Client: The target is a DUF2799 domain-containing protein from Hyphomicrobiales.

Target sequence: MKGFARSVWVVSALAASAMALSTCATLNEDECKAADWYQLGQSDGGAGQPSNYVELHREACAKHGIPVNDTLWFQGWQLGIRVYCTPQNGLQVGRDGQSYKSSCPVDLAPEFLNAYQVGKRVFDARKELNEARSKLRKALDDLADAKDDDRQRLTIEAEALRTQVFGAEIRVQSAEANYDRYLADLSRGY

Starting minibinder: NNRRELRRLKRIFFKNARRLVKRMKRDAEDDDDDDEDKARKLRRNIKALRKLAKIRIRIQRLMQQ

In silico complex, binder last:
């Protein structure tokens, strides 16, 4: 039974390696043939991809001898990226913890980034709280199994972690209040 | 007023909490301490945690939680 389970894991590892070697193509041959480059550019820009993202499409389609229309792609991209780079979207993608790819044009970037940071502070604060709670749970489990000579030390460590959880809860509440205020201000257009 | 006092208490809480965490890390890394020094440092850390707990309770009362 253990030898059979090991054989299954080895097969799975080989399959994962093959998938890793085949990853990162943005388009397959049929997609390259049927591409509407303007529409694809608009979709890529609307997803916040940088202006050099078309190079990945060029690599993907060159494998099949199919050229990419960079001019149409970039024309679409310019429309899409201006939809992505709004303060409203910056706030949402920041709260979701999405990475910013430095893609916004210089006239839109300051307002986008201000909103993005407000959202990102909520994401980061929630992540810190979850991490602090996980550490406290582990410390309480360790304390439950502790021998007498470790119990005082582990109790103090757990108390310090409870303090850190409380601090993280306050930071979440503060970040969420700031987020709600910022969103209300955006909704009024001020 | 409660909002001003709450901001003040939060500031004191985070300042003291950061100092305590930093000190506890140094205490754990100090290899040269004898048992009496370790006990003294532990008692000091317990006092600081009790102060932070009192501040926490005051913050919670002002927040009505």
């Amino acid at each position: 039974m253990k030898g059979f389970a090991r054989s299954v894991w080895v097969v799975s590892a080989l399959a994962a390696s093959a998938m890793a070697l085949s990853t990162c193509a943005t388009l397959n041959e049929d997609e390259c043939k049927a591409a509407d480059w303007y529409q694809l550019g608009q979709s890529d820009g609307g997803a916040g991809q940088p202006s050099n993202y078309v190079e990945l499409h060029r690599e993907a389609c060159a494998k099949h001898g199919i050229p990419v229309n960079d001019t149409l792609w970039f024309q679409g991209w310019q429309l899409g990226i201006r939809v992505y780079c709004t303060p409203q979207n910056g706030l949402q993608v920041g709260r979701d913890g999405q990475s910013y790819k430095s893609s916004c044009p210089v006239d839109l970037a300051p307002e986008f980034l201000n909103a993005y940071q407000v959202g990102k502070r909520v994401f980061d604060a929630r992540k810190e709280l979850n991490e602090a709670r996980s550490k406290l749970r582990k410390a309480l489990d360790d304390l439950a199994d502790a021998k007498d000579d470790d119990r005082q030390r582990l109790t103090i460590e757990a108390e310090a972690l409870r303090t850190q959880v409380f601090g993280a809860e306050i930071r979440v509440q503060s970040a969420e209040a700031n987020y709600d205020r910022y969103l209300a201000d955006l909704s009024r257009g001020y | 007023n409660n909002r001003r006092e709450l901001r003040r208490l939060k500031r004191i809480f985070f300042k003291n909490a950061r100092r305590l965490v930093k000190r506890m890390k140094r205490d754990a890394e100090d290899d040269d301490d004898d048992d009496e020094d370790k006990a003294r440092k532990l008692r000091r850390n317990i006092k600081a945690l009790r102060k932070l707990a009192k501040i926490r309770i005051r913050i919670q009362r002002l927040m009505q939680q």

Consultant: All structures and binding effects here are computed predictions, not measurements.

Client: What does p.Arg56Leu do to the binder?

Consultant: It is computed to be strongly unfavorable. Arg56, in the binder's second helix, lies against target Phe166, and with leucine no reliable complex emerges. Arginine's reach or charge may suit that aromatic ring.

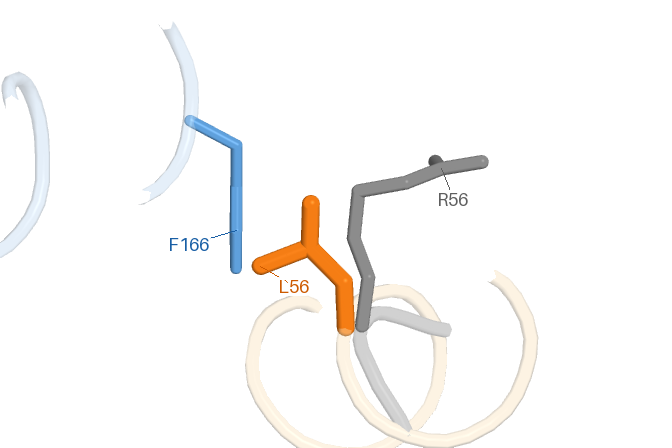
p.Arg56Leu on the earlier pose near Phe166, with the old side chain gray, the new orange and target residues blue. Here and below, any dashes link polar atoms that lie close in one sampled model; the description keeps to bonds found in a majority of the models.

Client: And p.Lys10Arg, in the first helix?

Consultant: This too is computed to be very unfavorable. Lys10 touches target Ile170. Arginine preserves the charge, yet the binder's placement becomes uncertain.

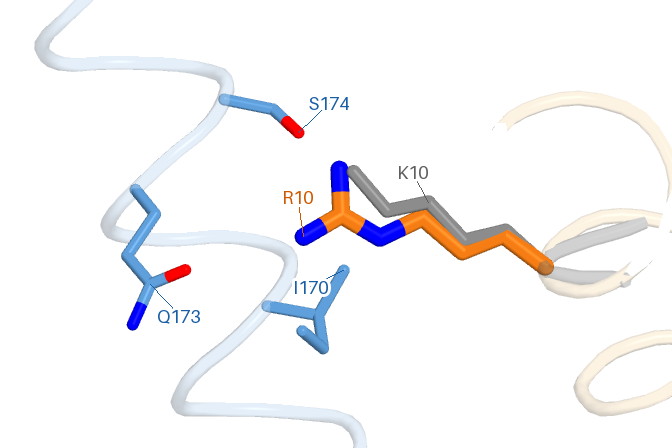
p.Lys10Arg on the earlier pose, near target Ile170, Gln173 and Ser174.

Client: What about p.Lys10Gln?

Consultant: The computed effect is sharply unfavorable. Glutamine puts a shorter, neutral side chain where lysine meets target Ile170, and no dependable pose remains to show why that matters.

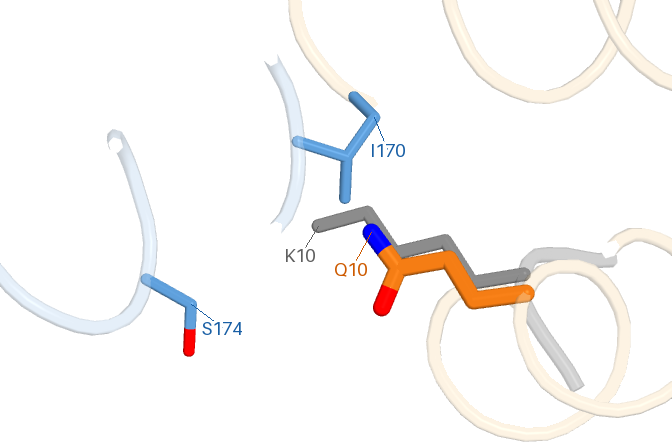
p.Lys10Gln with target Ile170 and Ser174.

Client: How does p.Leu42Tyr fare?

Consultant: It is computed to be unfavorable. Leu42, in the second helix, rests against target Gln152 and Ile156. The variant has no trustworthy pose; a rigid ring may fit poorly at this end of the interface.

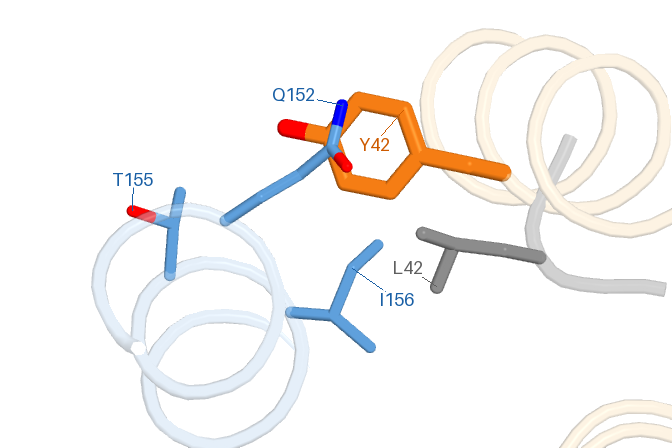
p.Leu42Tyr with target Gln152, Thr155 and Ile156.

Client: What if p.Phe13Ile comes with p.Ile59Val?

Consultant: Together they are computed to be highly unfavorable. Phe13, in the first helix, covers target Thr163, Phe166 and Gly167, while Ile59 meets Phe166 from the second. Both side chains shrink and the docking becomes doubtful, but either could be responsible.

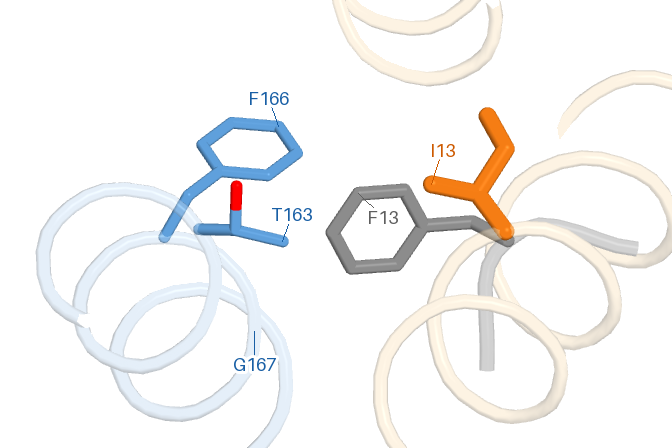
p.Phe13Ile on the earlier pose, near target Thr163, Phe166 and Gly167.

Client: And p.Phe14Leu with p.Leu49Tyr?

Consultant: The pair is computed to be unfavorable. Phe14, in the first helix, contacts target Gly167, Ile170 and Arg171; Leu49, in the second, contacts Glu159 and Ala160. No convincing pose results, and this step cannot separate the changes.

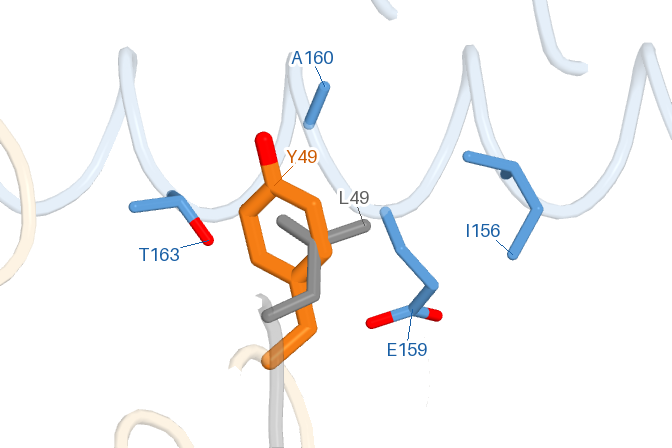
p.Leu49Tyr with target Ile156, Glu159, Ala160 and Thr163.

Client: How about p.Phe13Tyr with p.Val21Glu?

Consultant: This step is computed to be favorable, and both changes carry forward. Tyr13 keeps a ring against target Thr163 and Phe166, loses Gly167, and hydrogen-bonds to the Thr163 backbone, which phenylalanine's side chain cannot do. Further along the first helix, Glu21 only grazes target Gln164, where valine sat snugly. The hydrogen bond is a plausible contributor, but neither change can be credited alone.

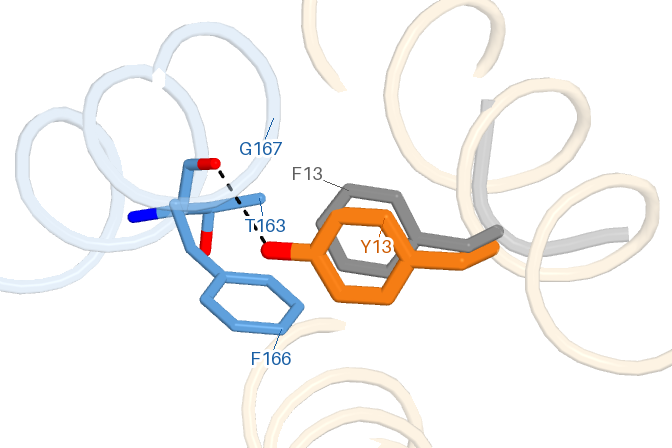
p.Phe13Tyr with target Thr163, Phe166 and Gly167.

Client: On that design, what do p.Leu52Gly and p.Ile59Met do?

Consultant: They are computed to be strongly unfavorable as a pair. Leu52 only brushes target Thr163 and Ile59 meets Phe166, and the variant cannot be placed reliably. Glycine may loosen the second helix, or methionine may fit the ring poorly.

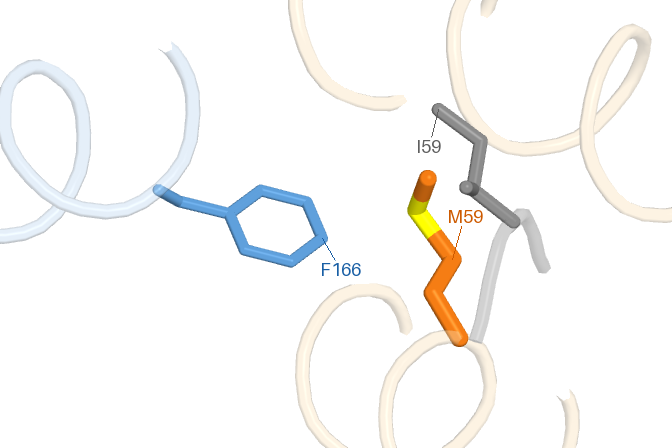
p.Ile59Met with target Phe166.

Client: And p.Glu21Asn?

Consultant: It is computed to be markedly unfavorable, leaving the pose uncertain. Glutamate's faint contact with target Gln164 hardly explains that. Its charge might matter in this very basic binder, and asparagine is also a poorer helix former.

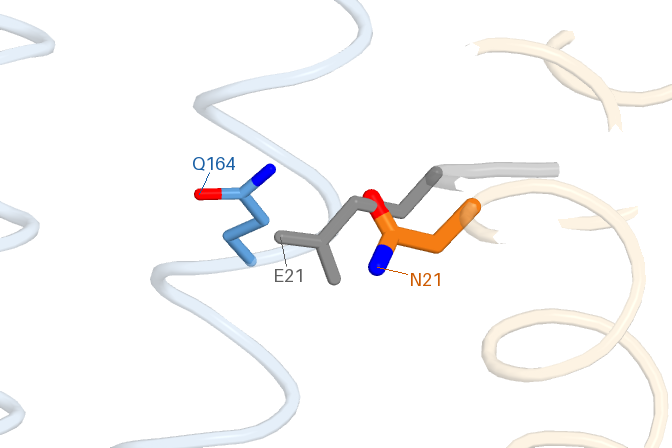
p.Glu21Asn with target Gln164.

Client: What happens with p.Leu42Gln?

Consultant: That change is computed to be favorable and joins the best design so far. Glutamine touches target Ile156 just as leucine does, so the contacts don't explain the gain. A flexible, polar side chain may suit the edge of the interface.

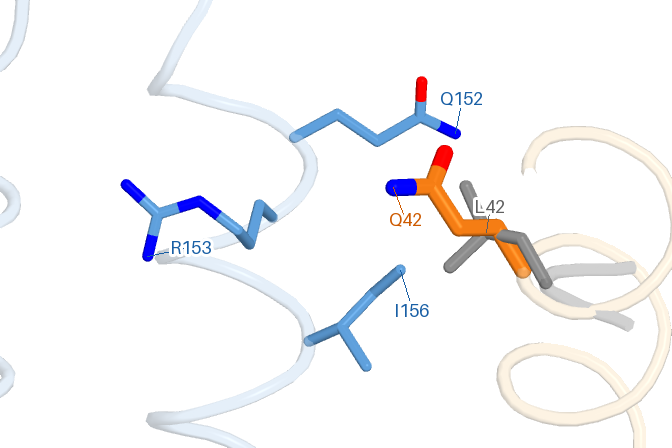
p.Leu42Gln with target Gln152, Arg153 and Ile156.

Client: With Gln42 in place, what about p.Lys10Val?

Consultant: Its computed effect is heavily unfavorable. Valine still touches target Ile170, but binder Phe14 loses target Arg171, and binder Met24 loses target Ala160. The short, branched residue may shift how the first helix sits.

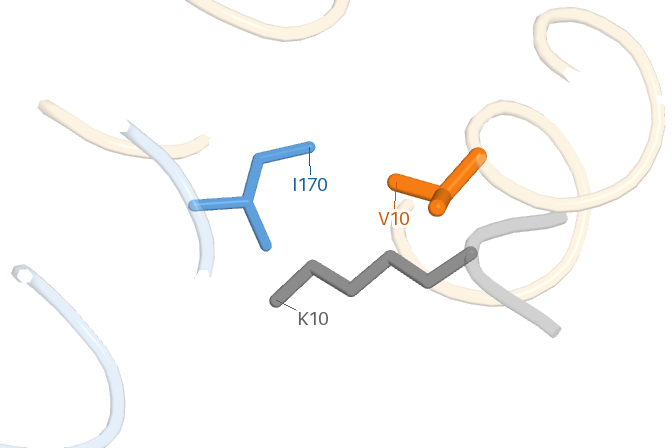
p.Lys10Val with target Ile170.

Client: And p.Lys10Gln on this design?

Consultant: Here it is computed to be about neutral, and Lys10 stays. Glutamine keeps the contact with target Ile170, although binder Met63 lets go of that residue. The same change does badly in the starting design, so its effect depends on the surrounding sequence.

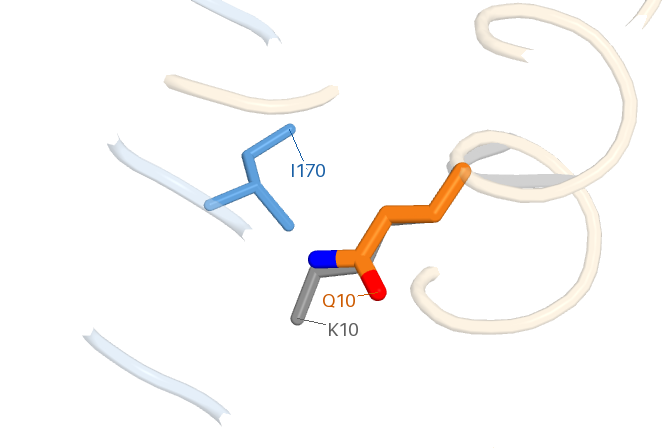
p.Lys10Gln with target Ile170.

Client: What about p.Lys10Arg here?

Consultant: Once again it is computed to be strongly unfavorable. Arginine touches target Ile170 and binder Met63 loses it, just as with glutamine, so these contacts don't account for the difference. Positive charge alone is evidently not enough.

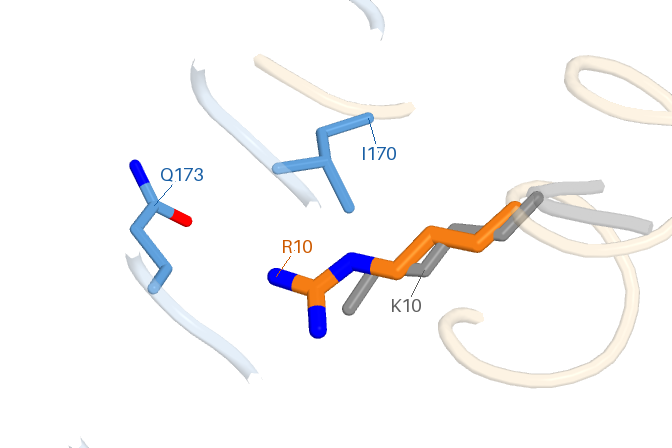
p.Lys10Arg with target Ile170 and Gln173.

Client: How does p.Leu49Val do?

Consultant: It is computed to be very unfavorable. Leucine now spans target Ile156, Glu159 and Ala160, whereas valine misses Ala160. Binder Met24 slides from Ala160 to Ile156, binder Phe14 trades target Arg171 for Phe166, and binder Tyr13 hydrogen-bonds to Thr163 without the former backbone link. Leucine's reach probably helps keep the helices seated.

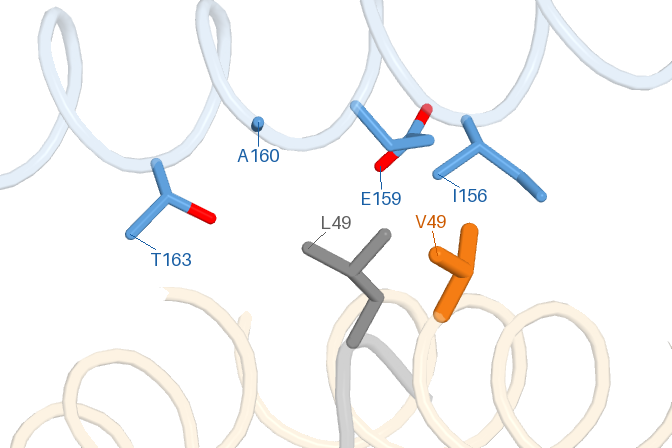
p.Leu49Val with target Ile156, Glu159, Ala160 and Thr163.

Client: And p.Glu21Leu?

Consultant: The result is computed to be unfavorable. Leucine nestles against target Ala160, Thr163 and Gln164, far more contact than glutamate makes, and binder Lys10 gains a hydrogen bond to target Gln173. However, binder Phe14 loses target Gly167 and Ile170, and binder Met63 loses Ile170. Closer local packing may come at the expense of the fit elsewhere.

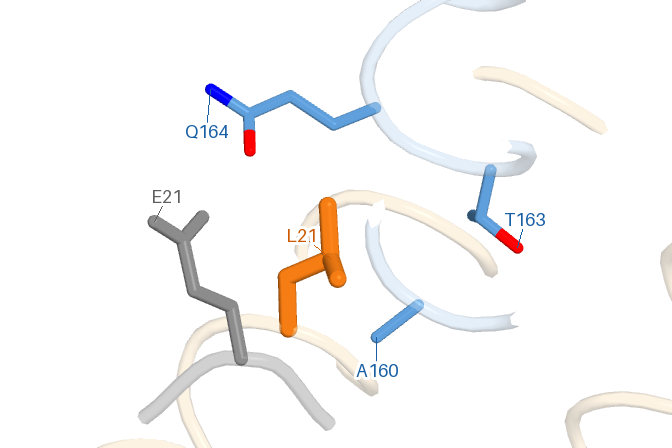
p.Glu21Leu with target Ala160, Thr163 and Gln164.

Client: What does p.Gln42Arg do?

Consultant: It is computed to make little difference, so Gln42 remains. Arginine keeps target Ile156 and also reaches Gln152, consistent with a position that accepts flexible, polar side chains.

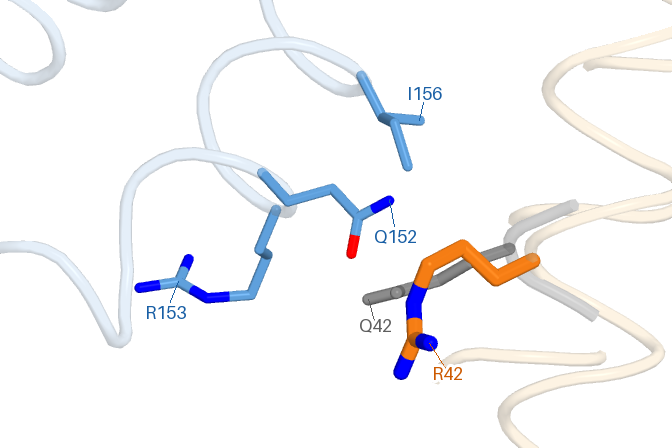
p.Gln42Arg with target Gln152, Arg153 and Ile156.

Client: And p.Phe14Leu by itself?

Consultant: Alone, it is computed to be favorable, and it is kept. Leucine retains phenylalanine's contacts with target Gly167, Ile170 and Arg171. Binder Tyr13 now also reaches Gly167 and Ile170, and binder Lys10 hydrogen-bonds to target Gln173, though binder Met63 loses Ile170. The smaller residue may let the first helix settle better. That casts suspicion on p.Leu49Tyr in the earlier pair, although the background differs.

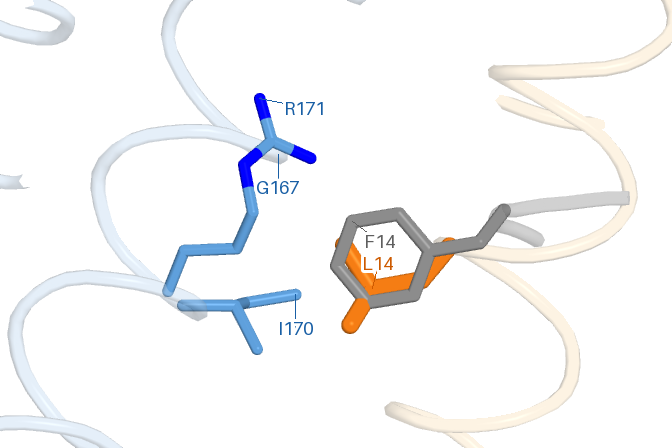
p.Phe14Leu with target Gly167, Ile170 and Arg171.

Client: What about p.Tyr13Gly?

Consultant: That is computed to be strongly unfavorable, with no credible pose. It removes the ring covering target Thr163, Phe166, Gly167 and Ile170, along with the hydrogen bond to the Thr163 backbone. Glycine may also weaken the binder's helix.

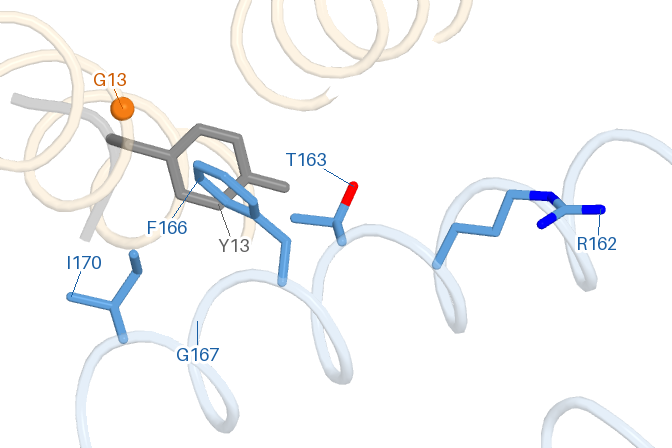
p.Tyr13Gly with target Arg162, Thr163, Phe166, Gly167 and Ile170.

Client: Which design is best overall?

Consultant: The one carrying p.Phe13Tyr, p.Phe14Leu, p.Val21Glu and p.Leu42Gln. It is computed to be far more favorable than the start, with a confidently predicted interface.

Final sequence: NNRRELRRLKRIYLKNARRLEKRMKRDAEDDDDDDEDKARKQRRNIKALRKLAKIRIRIQRLMQQ

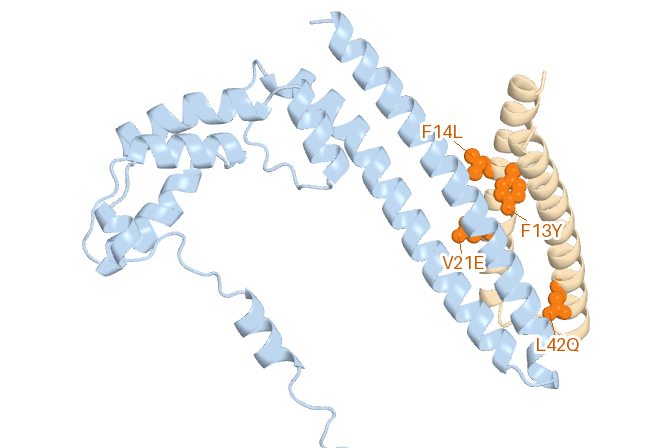
The final complex, with the target pale blue, the binder pale orange and side chains that differ from the start as orange spheres.

Client: So what does this target want from a binder?

Consultant: The predictions favor two helices covering the target's helical face from Ile156 to Gln173. On the binder's first helix, they favor an aromatic residue at 13, here a tyrosine bonded to the target's Thr163 backbone, and leucine at 14 against Gly167, Ile170 and Arg171. Lysine suits 10, by target Ile170 and Gln173, with glutamine tolerated in one background. Glutamate outdoes asparagine and leucine at 21, beside target Gln164.

On the second helix, they favor glutamine or arginine at 42 by target Ile156, leucine at 49 over Glu159 and Ala160, and arginine at 56 against Phe166. Binder Met24, Ile46, Leu52, Ile59 and Gln60 complete the interface, but none is varied alone.

The predictions argue against arginine or valine at 10, glycine at 13, tyrosine at 42, valine at 49 and leucine at 56. They also caution against adding local contact at the cost of the fit around target Gly167 and Ile170.